Q: What is the target?

A: A four helix bundle protein from Bacteroidota, possibly one domain of a larger protein. The binder is a nanobody, numbered sequentially rather than by an antibody scheme. Every structure and verdict here is a computed view of the interface, with no laboratory measurement behind it.

Q: Here is the target: MRNFKKYDIWKLSHALTLNIYQITQEFPSKERFQIISQMQRAAYSIPSNISEGAGRQSDKEFNRFLQYSLGSAHELEYFILLSKDLSYIDEKTYIQIDQRINILKSKMYSLSQRLIGG

And the starting nanobody: QVQLVESGGGLVQPGGRLRLSCAASGFTGPLQYVQWYRQSPGTERELVAAIVVEVSIADYGDSVKGRFTISRDNAKTTVYLEMNSLKPEDTATYYCSALYGARTYWGRGTQVTVSS

Computed backbone of the complex, before any changes:
């Protein structure tokens, strides 16, 4: 049985999720049910899908949930760019978060390749 | 009054080593995410290394992988960059950057010069 808390991708994505909640607190309240909601959902979906996948019996099923996590990471990447273009976050914050997302995607891709058996 | 201060830069021979420090003051808690960037005149800023401080998980730019190591102290208020096997192309101003809460903070930079 896999322990999802031991995976670097889970640790990284959970930490990222906490920071997205902090960042979106500064967004205009008119976005509460729009970009704020969507960004938070995309963010927490990453570690949530890793956790669910780690509970599955087979590597094939685990990989299916990793693909859901990768999809959510792509969605979050878009919303961070949108947030920068709407001036809700500054350029420096965008660069840092974008880099974290790309590092996370790379590590999830690497695990996915190992689960497929290469 | 939050502040990041880099130190440890200097002049070093090729093949040498340096240890850079990024010290935080005025923060109400430990650092969360810290990156080292570098920039040489006439070039774009390059990501050198990053660490998610709470979990001590690091990543590196391809040009420094295997030569540089990023780490942090137990209090998570100082982040280090150990630079080994230094090359002339590592010559740059090195900046630390920290994401804390909803904001990104930058130090003023420290100069590293690798020359014979």
């Amino acid at each position: 049985m896999r322990n999802f808390k031991k995976y670097d991708i889970w640790k990284l994505s959970h930490a990222l999720t906490l920071n997205i909640y902090q960042i979106t607190q500064e967004f205009p309240s008119k976005e509460r049910f729009q970009i704020i909601s969507q960004m938070q959902r995309a963010a927490y979906s990453i570690p949530s899908n890793i956790s669910e996948g780690a509970g599955r019996q087979s590597d094939k099923e685990f990989n299916r949930f990793l693909q859901y996590s990768l999809g959510s990471a792509h969605e979050l990447e878009y919303f961070i760019l949108l947030s920068k273009d709407l001036s809700y976050i500054d350029e420096k914050t965008y660069i840092q978060i974008d880099q974290r997302i790309n590092i996370l995607k790379s590590k999830m891709y690497s695990l996915s390749q190992r689960l497929i058996g290469g | 009054q939050v502040q990041l201060v880099e130190s440890g830069g200097g002049l070093v021979q090729p093949g040498g080593r340096l240890r850079l420090s990024c010290a935080a003051s005025g923060f109400t808690g430990p650092l969360q995410y810290v990156q080292w960037y570098r920039q040489s005149p006439g070039t774009e800023r390059e990501l050198v290394a990053a660490i998610v401080v709470e979990v001590s998980i690091a990543d590196y730019g391809d040009s420094v992988k295997g030569r540089f190591t990023i780490s942090r102290d137990n209090a998570k208020t100082t982040v280090y960059l150990e630079m080994n096997s230094l090359k002339p192309e590592d010559t740059a101003t090195y900046y630390c950057s920290a994401l804390y809460g909803a904001r990104t903070y930058w130090g003023r930079g420290t100069q590293v010069t690798v020359s014979s």

Where do they meet?

A: On a helical surface. The binder's CDR1 reaches target Asn19, Gln22, Gln96 and Arg100, while CDR2 covers target Asp8, Lys11, Leu12 and Ile103. CDR3 and the framework add contacts around target Glu26 and from Lys92 to Gln99.

Q: The opening round swaps T28K in CDR1, where binder Thr28 has no stable contact. How does that affect predicted recognition?

A: It improves, and T28K enters the running best. Lys28 makes no stable contact either, so the interface doesn't explain the gain.

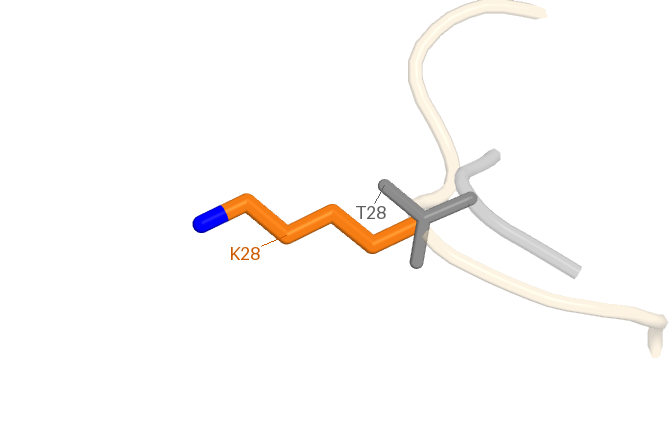
T28K, with no target residue near enough to draw; close-ups show old side chains gray, new ones orange and target residues blue. Here and below, any dashes link polar atoms that lie close in one sampled model; the discussion ignores those that don't recur across predictions.

Q: Binder Asp59, in CDR2, rests against target Ile103. Does D59V favour or disfavour binding?

A: It is predicted to disfavour it. The pose shifts: Val59 meets target Lys11 and Leu12, and binder Lys65 pairs with target Asp8, but binder Gln32 loses its hydrogen bond to target Asn19. The rearrangement seems to cost more than it returns.

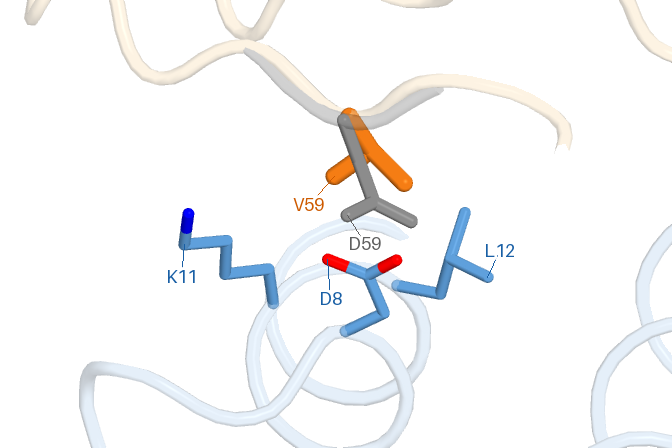
D59V with target Asp8, Lys11 and Leu12, the old binder overlaid on the new pose.

Q: Binder Gly101, in CDR3, only grazes target Gln22 and Ile23. Is binding gained or reduced with G101K?

A: Reduced, in the prediction. Lys101 reaches target Glu26, but binder Leu99 loses its backbone hydrogen bond to target Gln96. The loop may need glycine's flexibility.

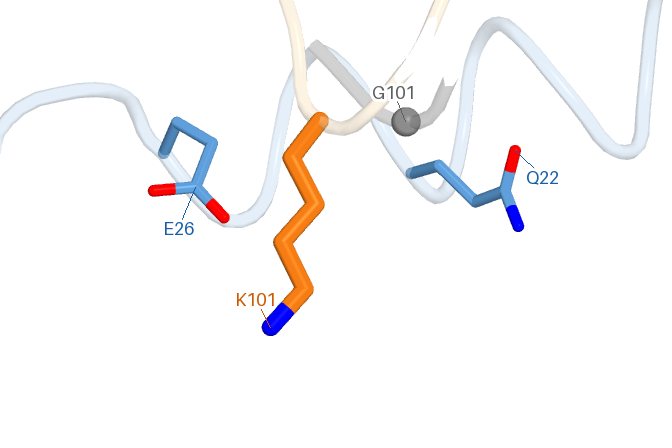
G101K with target Gln22 and Glu26.

Q: Binder Gln32 hydrogen-bonds to target Asn19 and Gln22. In CDR3, Ala102 lies against target Glu26 and Arg103 brushes target Thr93. How does Q32F, A102P, R103G stack up against the running best?

A: Far behind in predicted binding, with no reliable pose. Phenylalanine cannot make glutamine's hydrogen bonds, and proline and glycine could reshape CDR3, but their effects can't be separated.

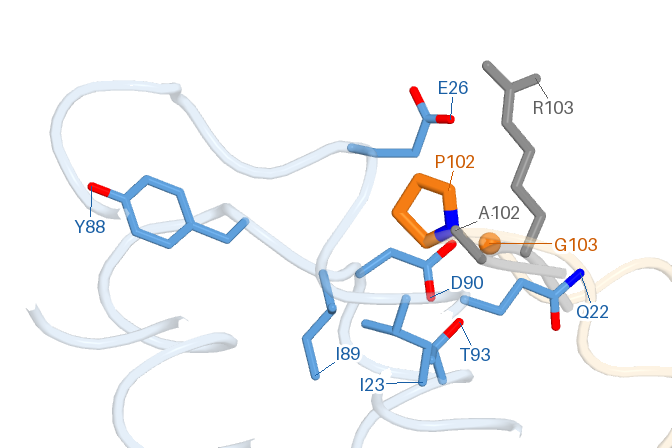
A102P and R103G with target residues including Glu26 and Thr93.

Q: Binder Leu31, in CDR1, has no lasting target contact. Is L31G worth synthesizing for tighter binding?

A: Likely so: it is predicted to bind better and joins the running best. Gly31 adds no lasting contact, and binder Gln32 loses its bond to target Asn19. The contacts leave the gain unexplained, though glycine might let CDR1 relax.

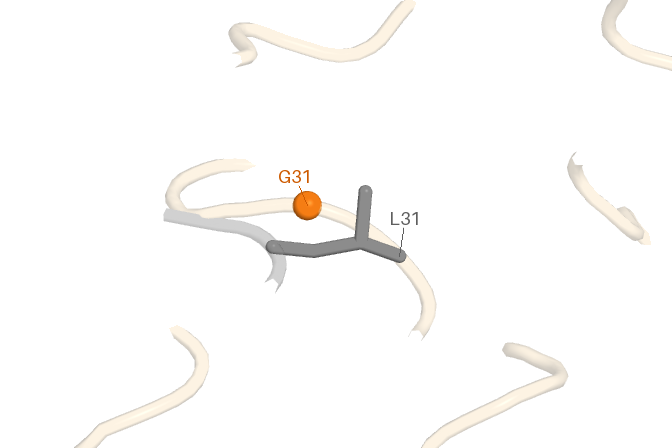
L31G, with no target residue near enough to draw.

Q: Binder Asp59 now touches target Ile103 and forms a salt bridge with target Lys107. What does D59V do to recognition in this background?

A: Predicted recognition suffers. Val59 contacts target Leu12, Ile103 and Lys107 but cannot form the salt bridge. Binder Val52 also leaves target Leu12, and binder Arg103 loses a salt bridge to target Glu26. The added hydrophobic contact apparently doesn't compensate here.

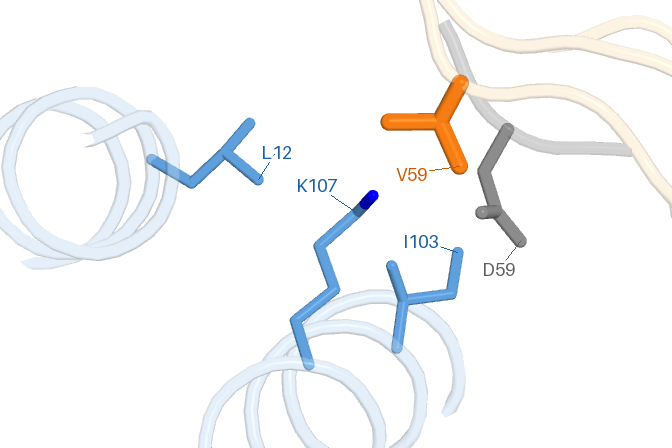
D59V with target Leu12, Ile103 and Lys107.

Q: Binder Gln32 still hydrogen-bonds to target Gln22. Does Q32Y favour or disfavour binding?

A: The prediction strongly disfavours it, giving no trustworthy pose. A rigid ring probably fits this polar spot less well than a flexible amide.

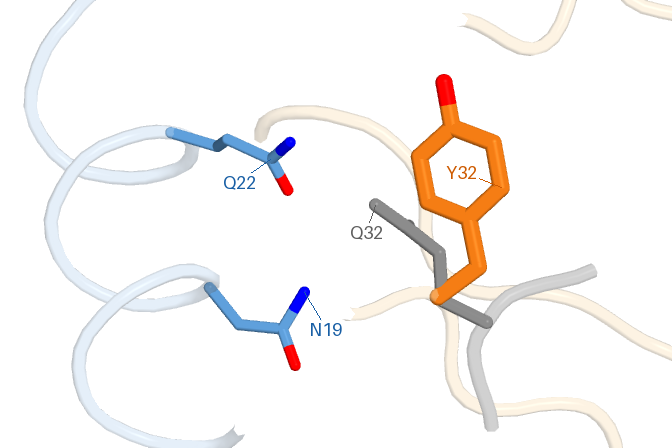
Q32Y with target Asn19 and Gln22.

Q: Binder Asp59 pairs with target Lys107, Gly101 skims target Gln22 and Ile23, and Arg103 pairs with target Glu26. Is binding gained or reduced with D59N, G101Q, R103K?

A: Predicted binding is greatly reduced. Asn59 keeps only target Ile103, while Gln101 and Lys103 make just glancing contact. Losing both salt bridges may outweigh new hydrogen bonds from binder Gln35 and Tyr37 to target Gln99, though no swap is isolated.

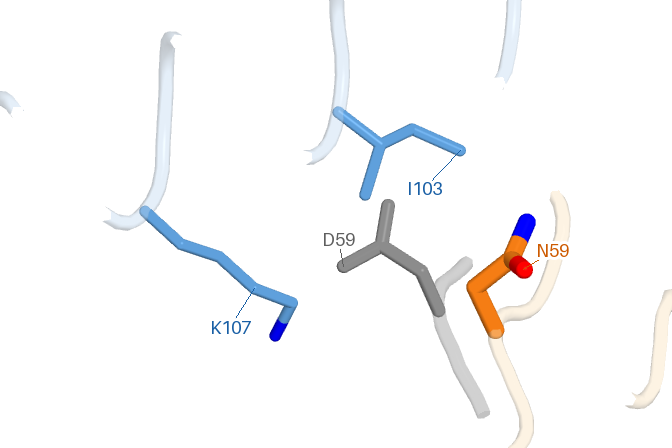
D59N with target Ile103 and Lys107.

Q: In CDR3, Ala98 grazes target Gln96, Gly101 grazes target Gln22 and Ile23, and Ala102 sits against target Glu26. How does A98R, G101H, A102E compare with the running best?

A: Its predicted binding is far behind, without a dependable pose. All three swaps add bulk, and Glu102 could repel target Glu26; any might be responsible.

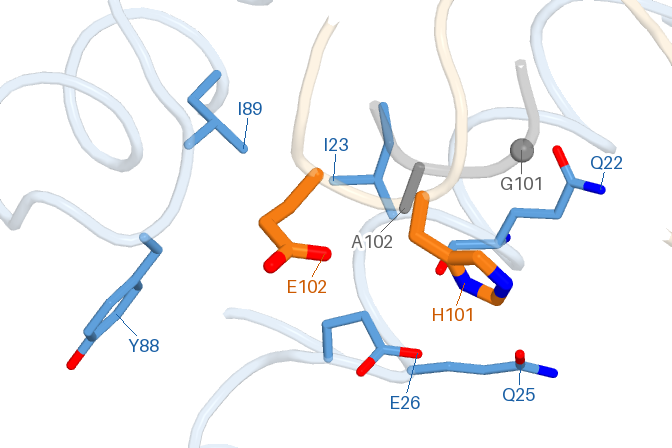
A102E and G101H with target residues including Gln22, Ile23 and Glu26.

Q: Take binder Asp59 again, beside target Ile103 and Lys107. Is D59K worth making?

A: No, it is predicted to bind far worse, and no convincing pose emerges. Reversing the charge probably turns attraction to target Lys107 into repulsion.

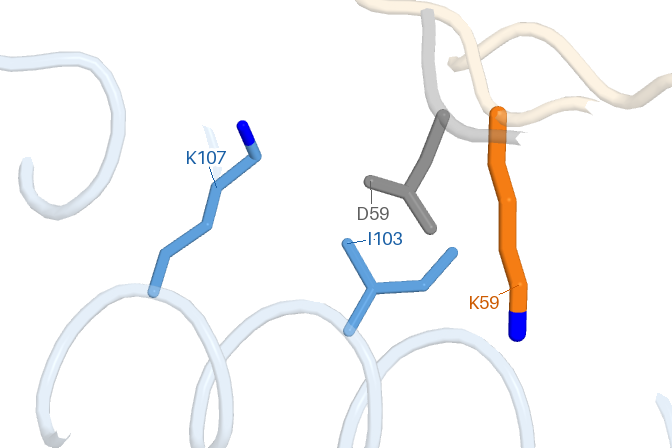
D59K with target Ile103 and Lys107.

Q: Binder Gln32 bonds to target Gln22. In CDR2, Val55 touches target Lys11, and Ile57 covers target Asp8, Lys11 and Leu12. How do Q32H, V55I and I57E together affect recognition?

A: It suffers badly in the prediction, leaving no reliable pose. Glu57 would put a negative charge beside target Asp8 and hydrophobic Leu12, a plausible problem that this round doesn't isolate.

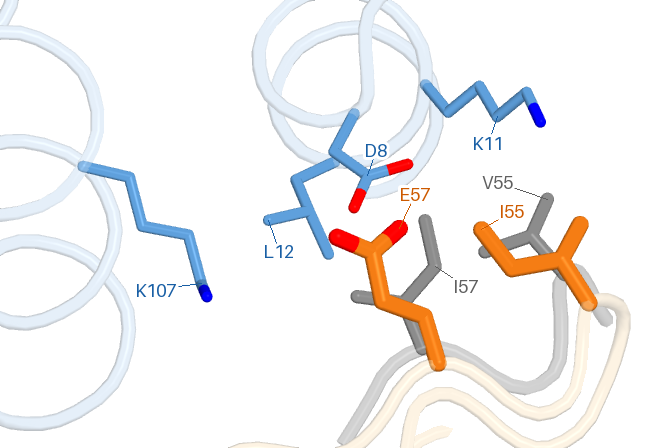
I57E and V55I with target Asp8, Lys11, Leu12 and Lys107, the variant overlaid on the earlier pose.

Q: Binder Tyr33, in CDR1, lies against target Gln96 and Arg100, with a backbone hydrogen bond to Gln96. Does Y33R favour or disfavour binding?

A: It is predicted to disfavour it. Arg33 stays against target Arg100, bringing like charges together, which is probably the trouble. Some contacts appear elsewhere, but the salt bridges to target Lys107 and Glu26 disappear.

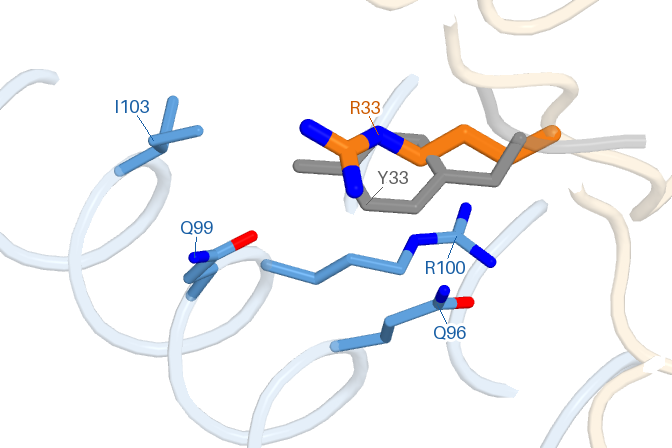
Y33R with target Gln96, Gln99, Arg100 and Ile103.

Q: Binder Ala58, in CDR2, brushes target Lys107, Asp59 pairs with that lysine, and Arg103 pairs with target Glu26. Is binding gained or reduced with A58E, D59G, R103K?

A: Sharply reduced, by prediction, and the pose is uncertain. Moving the acid along by one position may not replace Asp59, but the CDR3 swap could also contribute.

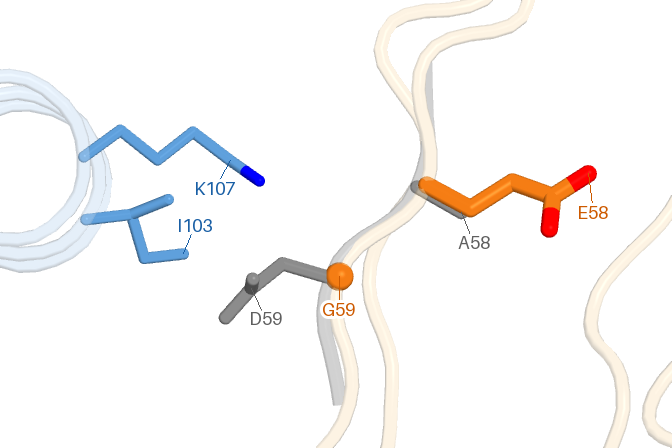
D59G and A58E with target Ile103 and Lys107.

Q: How does Q32H alone, replacing the binder glutamine bonded to target Gln22, stack up against the running best?

A: Behind it in predicted binding. His32 loses that bond and only brushes target Asn19. Like tyrosine, it may lack the shape and flexibility to stand in for glutamine.

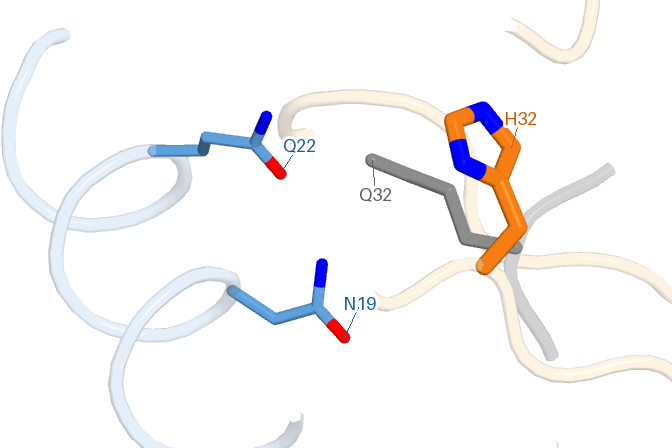
Q32H with target Asn19 and Gln22.

Q: Binder Val52, in CDR2, nestles against target Leu12. Is V52W worth synthesizing?

A: No, predicted binding is much worse. Trp52 touches more of the target, reaching Leu12, Ala15 and Arg100, yet binder Arg103 loses its salt bridge to target Glu26. The large ring may push the binder out of register.

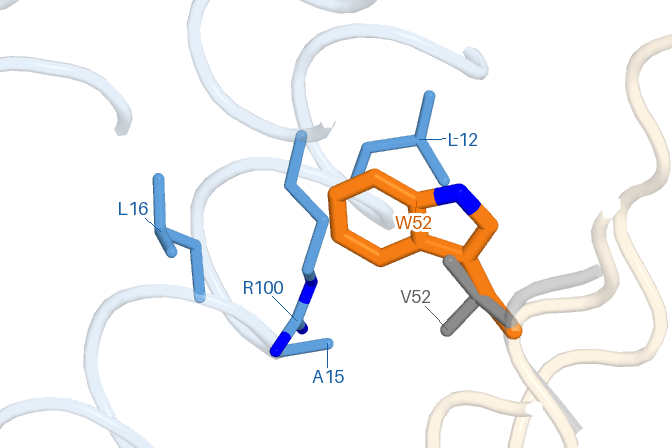
V52W with target Leu12, Ala15, Leu16 and Arg100.

Q: Binder Gly101 makes only light contact with target Gln22 and Ile23. What does G101R do to recognition?

A: Predicted recognition suffers greatly. Arg101 forms a salt bridge with target Glu26, and a few other contacts appear, but binder Gln32 loses target Gln22, Tyr33 loses its packing against target Gln96, and Asp59 loses its pairing with target Lys107. As with lysine, reaching Glu26 from here seems to disturb the wider interface.

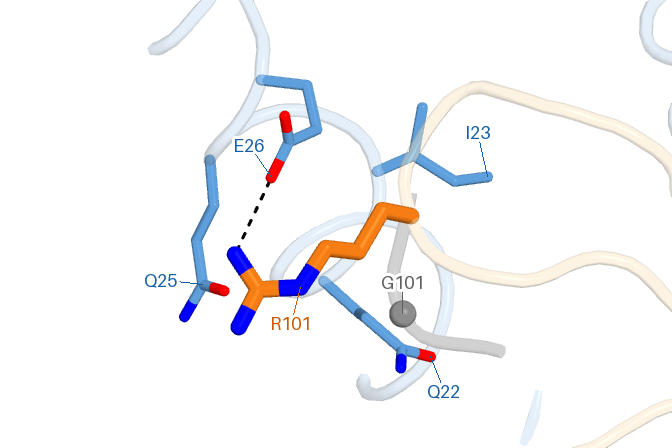
G101R with target Gln22, Ile23, Gln25 and Glu26, the old binder overlaid on the new pose.

Q: In CDR2, Glu54 has no stable contact, Ile57 covers target Asp8, Lys11 and Leu12, and Asp59 meets target Ile103 and Lys107. Do E54D, I57L and D59V together favour or disfavour binding?

A: They are predicted to favour it, and all three enter the running best. Asp54 makes no stable contact, Leu57 keeps isoleucine's partners, and Val59 spans target Leu12 and Ile103. Binder Pro30 gains target Leu18, Tyr37 bonds to target Gln99, and Leu99 reaches target Ile23. The Lys107 salt bridge and binder Gln32's bond to target Gln22 are among the losses. Since D59V alone fared worse twice, its companions probably change the fit, perhaps by letting Leu57 and Val59 share target Leu12.

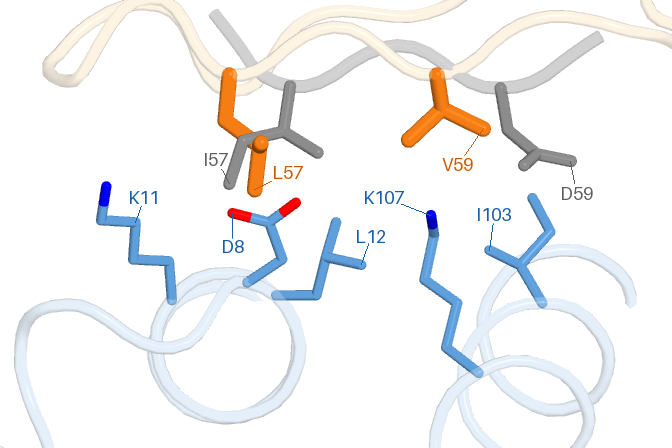
I57L and D59V with target Asp8, Lys11, Leu12, Ile103 and Lys107.

Q: Binder Leu57 covers target Asp8, Lys11 and Leu12. In CDR3, Leu99 touches target Asn19 and Ile23, while Thr104 touches target Lys92 and hydrogen-bonds to target Thr93. Is binding gained or reduced with L57Y, L99D, T104V?

A: Heavily reduced in the prediction, with no credible pose. Tyrosine adds bulk, aspartate puts charge against a hydrophobic neighbour, and valine removes a hydrogen-bonding hydroxyl. Any could matter.

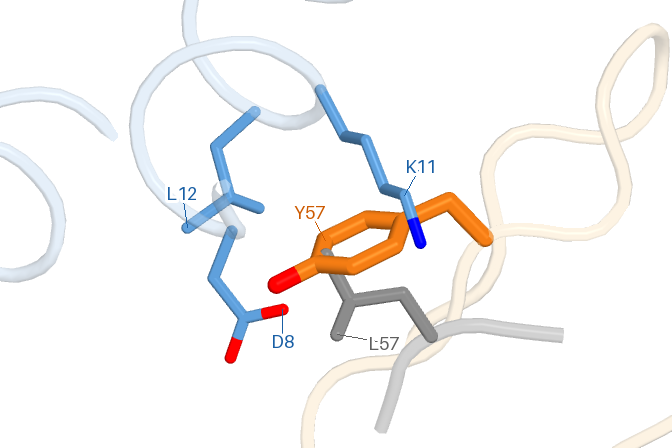
L57Y with target Asp8, Lys11 and Leu12.

Q: Which design is best overall?

A: The one carrying T28K, L31G, E54D, I57L and D59V. It has a confidently modelled interface and is predicted to bind far better than the start.

Its sequence is: QVQLVESGGGLVQPGGRLRLSCAASGFKGPGQYVQWYRQSPGTERELVAAIVVDVSLAVYGDSVKGRFTISRDNAKTTVYLEMNSLKPEDTATYYCSALYGARTYWGRGTQVTVSS

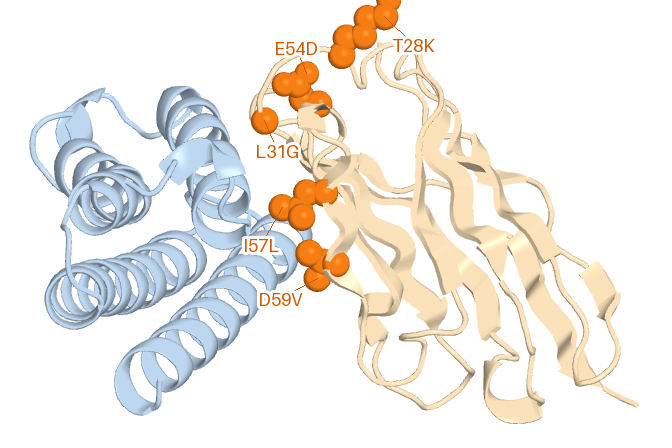
The final complex, target pale blue and binder pale orange, with side chains that differ from the start as orange spheres.

Q: So what does this target want from a binder?

A: The predictions favour modest aliphatic side chains at binder positions 55, 57 and 59, covering target Lys11, Leu12 and Ile103. Position 59 depends on context: aspartate is preferred to valine until E54D and I57L accompany the swap.

Along the other contacts, the favoured design sets binder Tyr33 against target Arg100, and its Gln35, Tyr37 and Thr104 hydrogen-bond to target Gln96, Gln99 and Thr93, respectively. Binder Leu99 meets target Asn19 and Ile23, Ala102 meets target Glu26, and framework Leu47 and Trp106 rest on target Gln99 and Lys92. Lysine at binder position 28 and glycine at 31 are also favoured, with Gly31's backbone ultimately bonding to target Asn19.

The predictions argue against positive charge at binder positions 33 and 59, tryptophan at 52, long basic side chains at 101, and rings at 32, even though Gln32's own hydrogen bonds do not survive. Extra contacts, even a salt bridge, can leave predicted binding worse when the rest of the interface gives way.